# Side-chain substitutions in a minibinder against an AsnC family regulator

The target was an AsnC family transcriptional regulator from Acidobacteriaceae.

Target sequence: MELDRIDCALLEHLQKDARTPYAELGRRVGLSTPSVIERVRKMEDAEVIRGYHAQVAPENVGLPMRAFIKVTIAGDKLEKFATVVRRVPEVREAHRVTGAESYIVQVAVRDIAHLEKVIDALAPYVATQTSLVLASAIEWNPVIPVAPVLR

Starting binder: GKKSVTIELEDNKLKVIIEDGNIIRYIEISRDGDDLTISYKREKENEDGEKTIQKMKLELKPKDEELWKKIKKVLKIVFNSFAKMIKEVLQ

A model of the two together, with the target as the first chain:
């Protein structure tokens, strides 16, 4: 899918407030409501927009400790790890990263004892190294689309 | 199982070893000037005789005053966690 300047503007508005009515989006970008609907639907169908979610603060729902866990996984265990990590509800993100057979996993937990249990569930037979989040300079930022970037 | 808490203070370094059955936790808290370092290692011996290791290290250098309120909240949770681990072993 090729994005134009109006698509990029819609993406910026929707990322700031996904509950903005389509009529209001139209006023902001100079389009009719049906034209906005068509553009947004195309971006959803093309997975430029992958979905809409409420942004929850873990510290306000009993999970005040966030951590990044580096898991070094030997050889042929990577496929099994991907399956295991999907079943651990404390995991917020899990990414295979460059370097030999490594994952970085973000979790939200109550305390260190809870973290120990989560790591035991993820990686019972491997060494892990954990970095606790002390503070976040940026909790979340929108992705800034670039047009025309496709070719 | 085996349960013990060992606390050693040597120079500017506090070492705590907590043994709880097949789990041993090593906690080290040290200070060098204004710098604070907390090192944590948990070793668990599995039924196969192999050990799994969890490590964590916090380094506060230099003091970051603009973020200190948020850092204090995390440190409080960390120290409360260590205190609970010690209390559980000592009953």
């Amino acid at each position: 899918m090729e994005l134009d300047r109006i698509d990029c503007a819609l993406l910026e508005h929707l990322q700031k407030d996904a509950r903005t009515p389509y009529a209001e989006l139209g006023r902001r970008v100079g389009l009719s409501t049906p034209s906005v609907i068509e553009r947004v639907r195309k971006m959803e169908d093309a997975e430029v927009i992958r979905g809409y979610h409420a942004q929850v603060a873990p510290e306000n729902v009993g999970l005040p400790m966030r951590a990044f866990i580096k898991v070094t996984i030997a050889g042929d265990k990577l496929e099994k790890f991907a399956t295991v990590v999907r079943r651990v509800p404390e995991v917020r993100e899990a990414h295979r990263v460059t370097g030999a057979e490594s994952y970085i996993v973000q979790v939200a937990v109550r305390d260190i004892a809870h973290l120990e249990k989560v790591i035991d569930a993820l990686a019972p037979y491997v060494a892990t190294q954990t970095s606790l989040v002390l503070a976040s300079a940026i909790e979340w930022n929108p992705v800034i689309p670039v047009a025309p970037v496709l070719r | 199982g085996k349960k013990s808490v060992t606390i050693e203070l040597e120079d500017n370094k506090l070492k705590v070893i907590i043994e709880d059955g097949n789990i041993i936790r090593y906690i080290e808290i040290s200070r060098d000037g204004d710098d604070l370092t907390i090192s944590y290692k948990r070793e668990k011996e599995n039924e196969d005789g192999e050990k799994t290791i969890q490590k964590m290290k916090l380094e506060l250098k230099p003091k970051d005053e603009e973020l200190w309120k948020k850092i204090k909240k995390v440190l409080k949770i960390v120290f409360n966690s260590f205190a609970k681990m010690i209390k559980e072993v000592l009953q």

All structures and binding effects described here were inferred by computation, and none was observed experimentally.

## The binder helix

The first mutant, K84->Y, replaced a helix lysine that only grazed target D111. Following this mutation, the target was predicted to be bound about as well as by the parent, here the starting design. The tyrosine found no lasting partner, and although binder Q54 lost its hydrogen bonds to target D120 and the E116 backbone, neither change appeared to matter much. The lysine was kept.

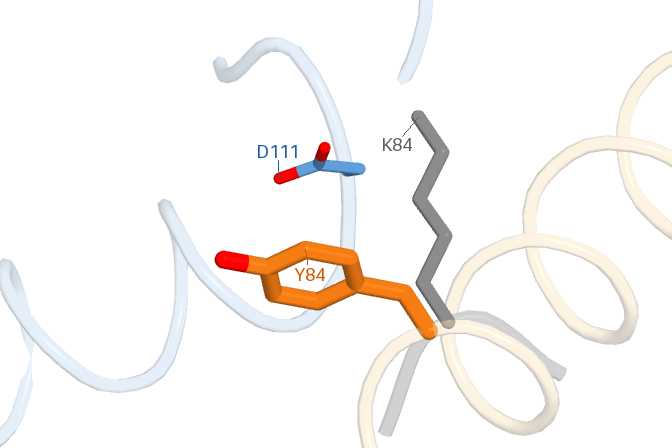
K84->Y beside target D111, with the old side chain in gray, the new one in orange and target residues in blue. Dashes in these pictures mark polar contacts in a single prediction; a bond that most other predictions lack is treated as absent in the text.

M85->G removed a side chain that lay against target I112. With glycine installed, the design was expected to be a far inferior binder. It could not be placed reliably on the target, so no new contacts could be assigned. Glycine probably both withdrew nonpolar cover from I112 and loosened the binder helix.

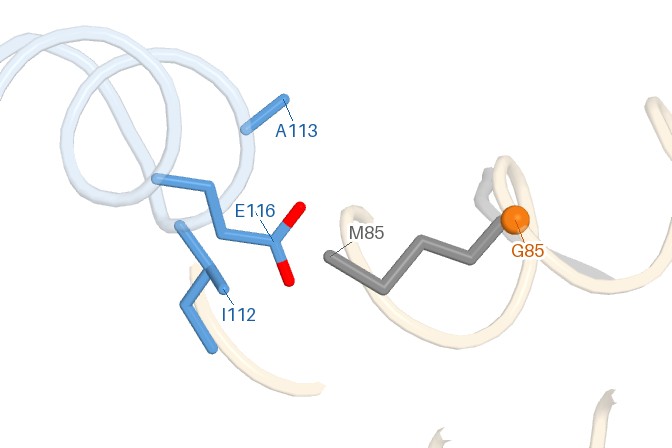
M85->G with target I112, A113 and E116.

K72->R exchanged one basic residue for another at a helix position that did not engage the target. The mutant was modelled as binding essentially no differently and was set aside. Arginine also stayed clear of the target, which presumably explained the indifference.

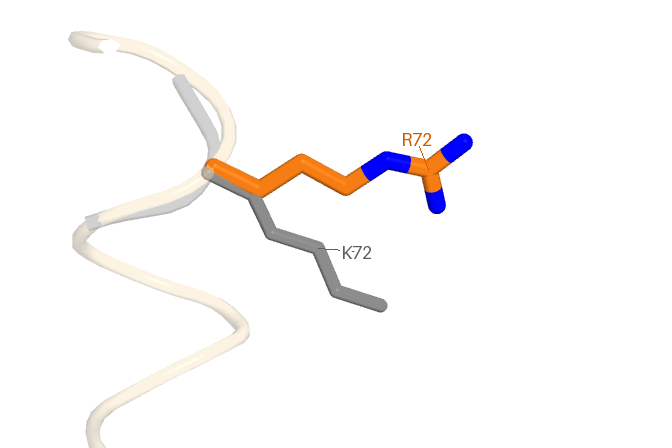
K72->R, with no target residue near enough to be drawn.

## The paired strands and the acidic patch

K55->T altered a residue in the fifth binder strand whose backbone paired with target T128 and T130. On this prediction, the mutation made binding stronger, and the mutant became the parent. Threonine preserved the pairing and added a hydrogen bond to the backbone of target T128. Nearby, binder I53 paired with target V126 and binder E50 and T52 engaged target Y125, although binder Q54 lost its hydrogen bonds to target E116 and D120. As a β-branched residue, threonine favors extended backbones and may have steadied a longer stretch of the shared sheet.

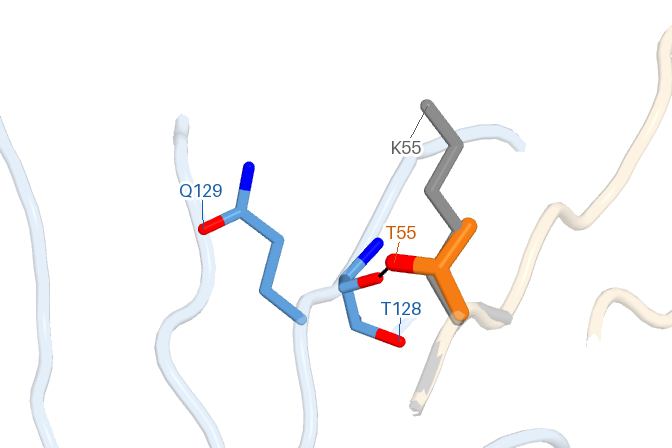
K55->T with target T128 and Q129.

Q54->K placed a positive charge on the adjacent residue, which rested against target I119. Relative to the parent, it seemed in the model to strongly disfavor complex formation. Lysine still touched I119, reached target T128 and hydrogen-bonded to the backbone of target A123 and V126. However, binder K44 lost its salt bridge to target D120, and binder Y40 and R42 lost their packing against target I112 and E116, respectively. The longer side chain apparently made its contacts at its neighbors' expense.

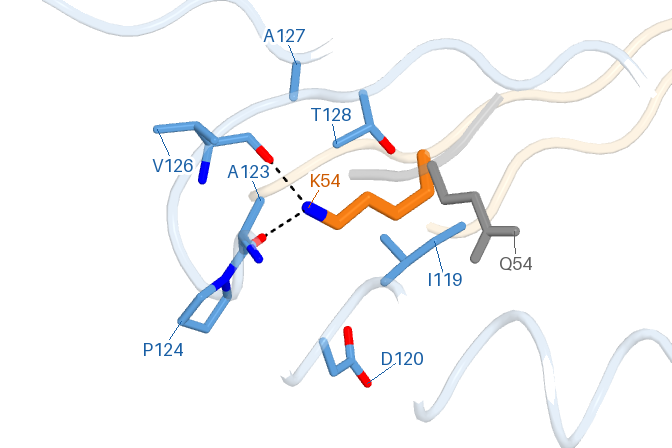
Q54->K among target I119, D120, A123, V126 and T128.

R42->L removed a fourth-strand arginine that lay along target E116 and formed salt bridges with both E116 and D120. Following this mutation, the target was predicted to be bound far worse than by the parent. Leucine still touched E116 but could pair with neither carboxylate, the most likely cause of the decline. Binder I53 also lost a hydrogen bond to target T128, while binder Q54 regained one to the backbone of target E116.

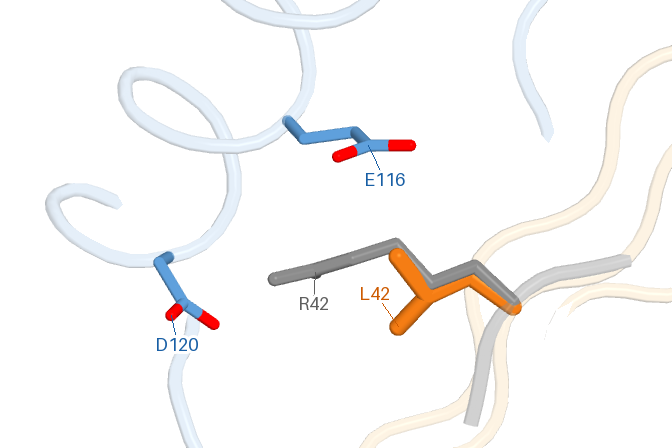
R42->L opposite target E116 and D120.

## The helix ends and the adjoining loop

V89->A shortened a residue near the helix C terminus that had no persistent partner on the target. With alanine installed, the design was expected to be a roughly equivalent binder, and the parent was retained. Alanine likewise remained unengaged, suggesting that this position lay outside the interface.

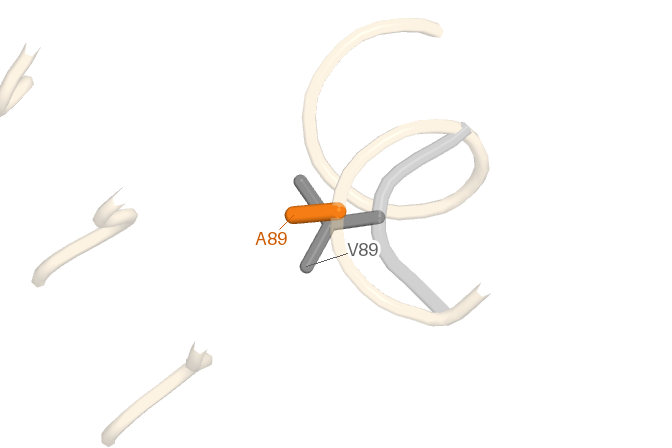
V89->A, with no target residue within drawing distance.

At the other end of the helix, K70->E reversed the charge of a residue touching target A135. The mutant was modelled as binding better and was carried forward. Glutamate kept that contact, binder L67 joined it at A135, and binder K51 paired with the backbone of target V126, while binder L60 left target L134. No new salt bridge appeared, so the benefit may have been indirect, since acidic residues tend to stabilize the N-terminal end of a helix.

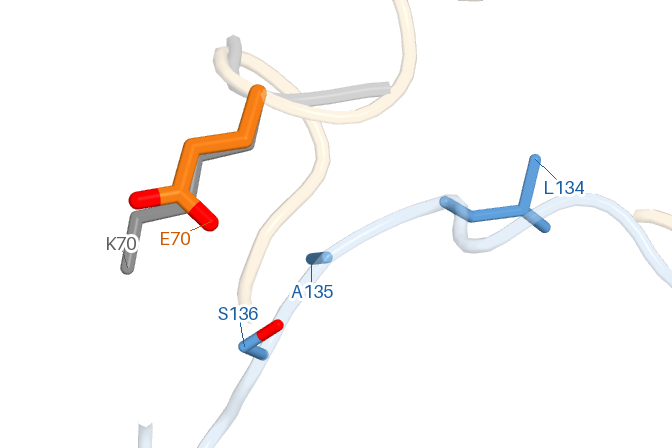
K70->E near target L134, A135 and S136.

L67->N put a polar residue in the loop preceding the helix, where leucine now met target A135. On this prediction, binding became stronger, and the mutant became the parent. Asparagine touched the same alanine, so the contacts did not explain the gain. A small polar side chain may simply have suited the loop better.

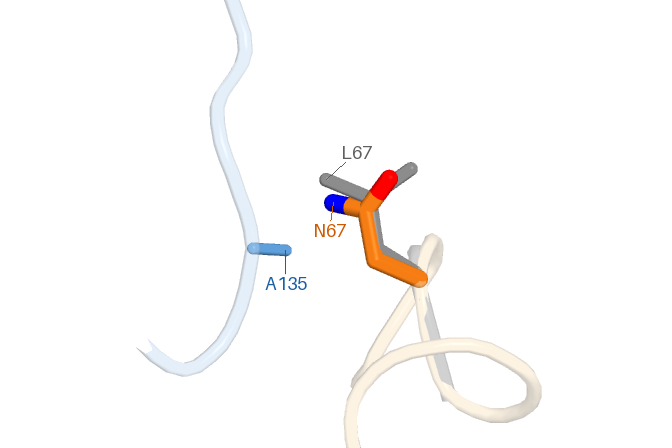
L67->N beside target A135.

## Around the target's helix-to-strand turn

Q54->Y introduced an aromatic ring where glutamine lay against target E116 and I119. Relative to the parent, the mutation was computed to disfavor complex formation by a wide margin. Tyrosine kept both contacts and added target T130, but binder Y40 shifted from target I112 to E116, and binder N46 and T52 lost interactions with target Y125. As with lysine, a larger residue at position 54 seemed to disturb the surrounding interface, and both substitutions separated Y40 from I112.

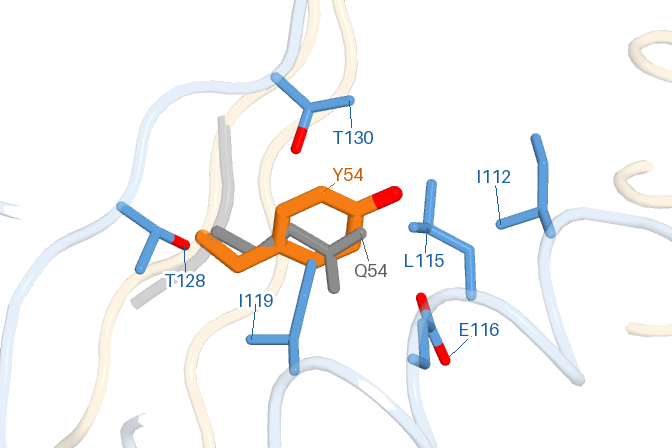
Q54->Y among target I112, E116, I119 and T130.

I53->M replaced an isoleucine that covered target A127 and paired through its backbone with target V126 and T128. Following this mutation, the target was predicted to be bound worse. Methionine retained only the pairing with T128. Binder E50 left target Y125, and binder T52 traded its hydrogen bond to that residue for simple packing, although binder Q54 gained a bond to target D120. Losing β-branching plausibly frayed the sheet, mirroring the result at position 55.

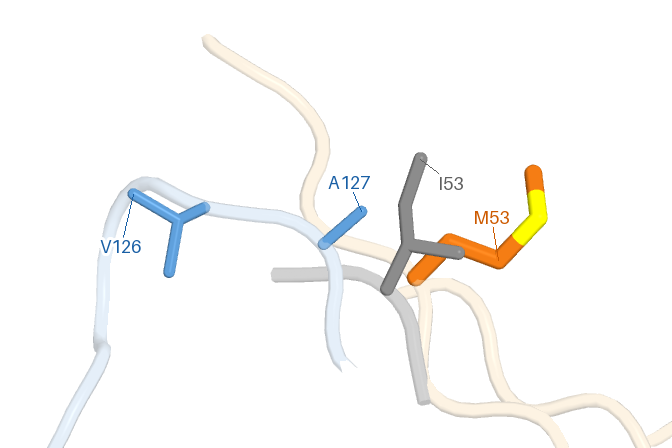
I53->M with target V126 and A127.

N46->D added a negative charge to a residue leaning on target Y125. With aspartate installed, the design was expected to be a comparable binder and was not adopted. The contact with Y125 persisted, probably because it depended on a shape that the two side chains share.

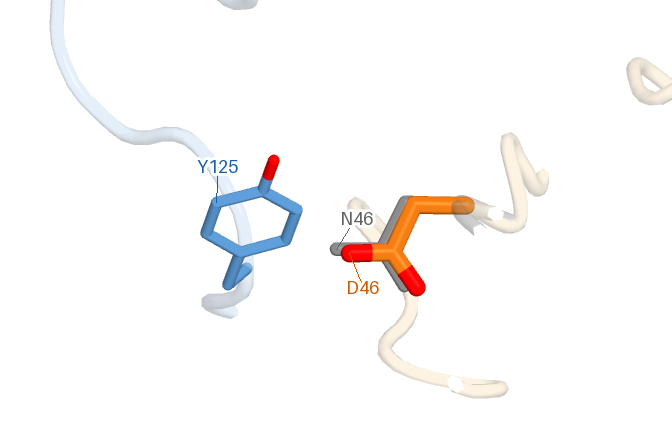
N46->D beside target Y125.

## Target leucines L132 and L134

I71->L moved the branch point of a helix side chain in contact with target L134. The mutant was modelled as binding the target worse. Leucine still met L134, so the contacts alone offered no explanation, though its different shape may have fitted less well between the helix and the target.

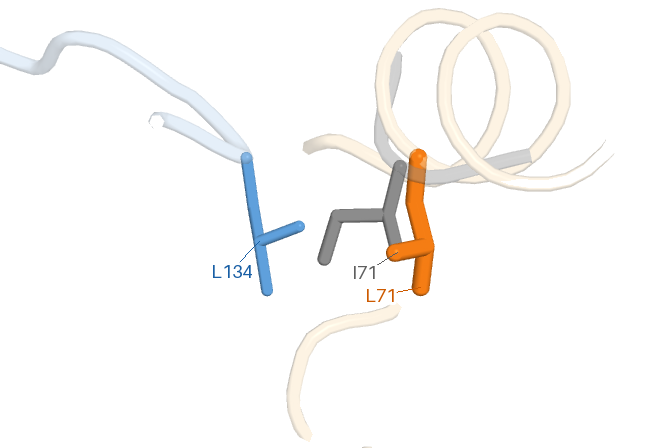
I71->L against target L134.

L58->P changed a fifth-strand leucine that sat against target L132. On this prediction, binding became much weaker. Proline made no sustained contact, binder I53 lost its hold on target V126 and A127, and binder E50 left target Y125. New interactions of binder K44 and T52 with Y125, and of binder Q54 with V126, did not compensate. Proline lacks a backbone amide hydrogen and probably distorted the strand as well as removing a nonpolar contact.

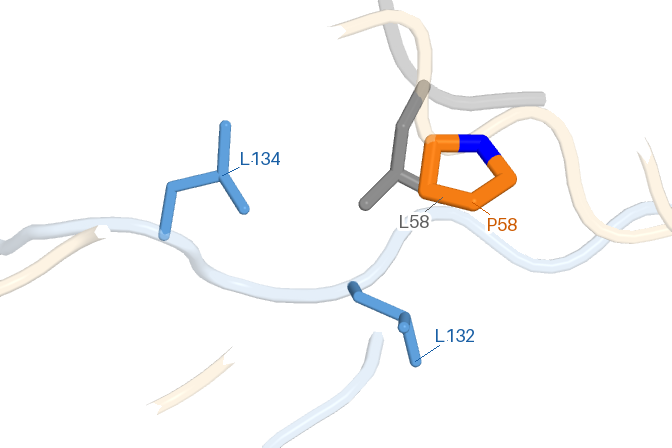
L58->P with target L132 and L134.

L58->M substituted a flexible, unbranched side chain for the same leucine at target L132. Relative to the parent, it seemed in the model to leave complex formation largely unaffected, and leucine was kept. Methionine maintained the L132 contact, suggesting that a nonpolar residue of similar size sufficed if it was compatible with a strand.

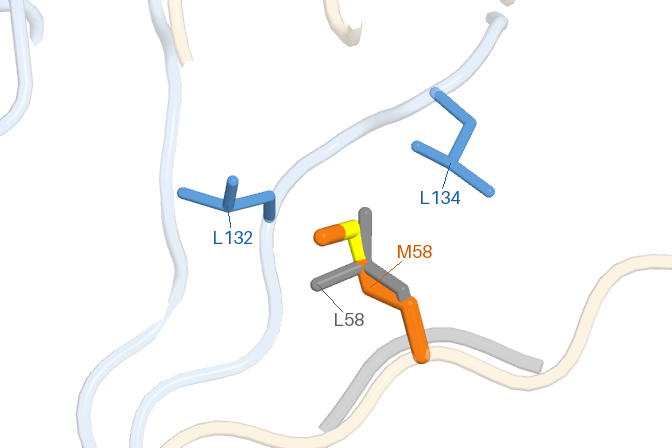
L58->M with target L132 and L134.

I71->V trimmed one carbon from the isoleucine facing target L134. Following this mutation, the target was predicted to be bound about as well as by the parent, which was retained. Valine only brushed L134. Since valine was tolerated and leucine was not, β-branched shape appeared to matter more here than the extent of contact.

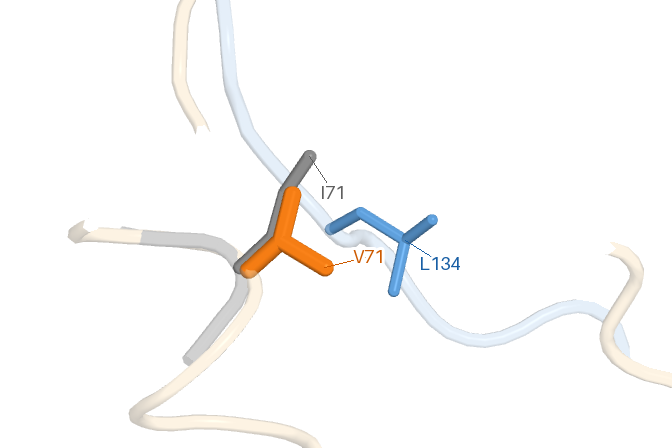
I71->V against target L134.

## The interface as a whole

The best design carried K55->T/L67->N/K70->E and was predicted to bind far better than the starting design, with a confidently modelled interface.

Final binder: GKKSVTIELEDNKLKVIIEDGNIIRYIEISRDGDDLTISYKREKENEDGEKTIQTMKLELKPKDEENWKEIKKVLKIVFNSFAKMIKEVLQ

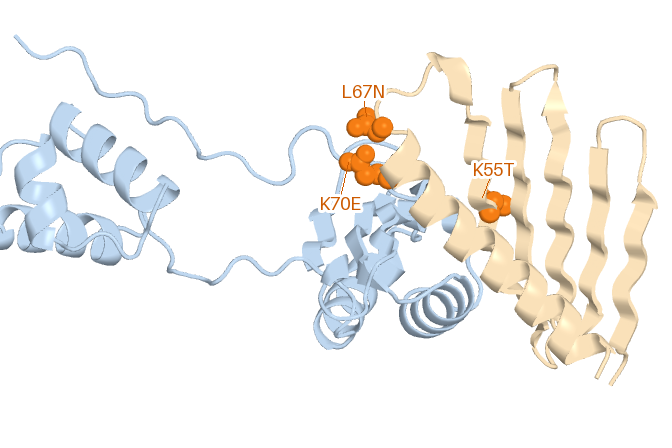
The final complex, with the target in pale blue, the binder in pale orange and side chains that differ from the start as orange spheres.

The predictions favored a binder strand paired with target V126 to T130, with β-branched residues at binder positions 53 and 55 and glutamine between them. They also favored basic residues opposite target E116 and D120, notably binder R42, accompanied by R25 and K44. Target I112 was enclosed by binder Y40, V78, S81, F82 and M85, of which only M85 was varied. Target L132 was suited by leucine or methionine at binder position 58, and target L134 by isoleucine or valine at 71. Near target A135, asparagine at 67 and glutamate at 70 were preferred.

The substitutions tried at binder positions 46, 72, 84 and 89 made little computed difference. The changes to avoid, on these predictions, were chiefly leucine at 42, lysine or tyrosine at 54, proline at 58 and glycine at 85, and to a lesser degree methionine at 53 and leucine at 71.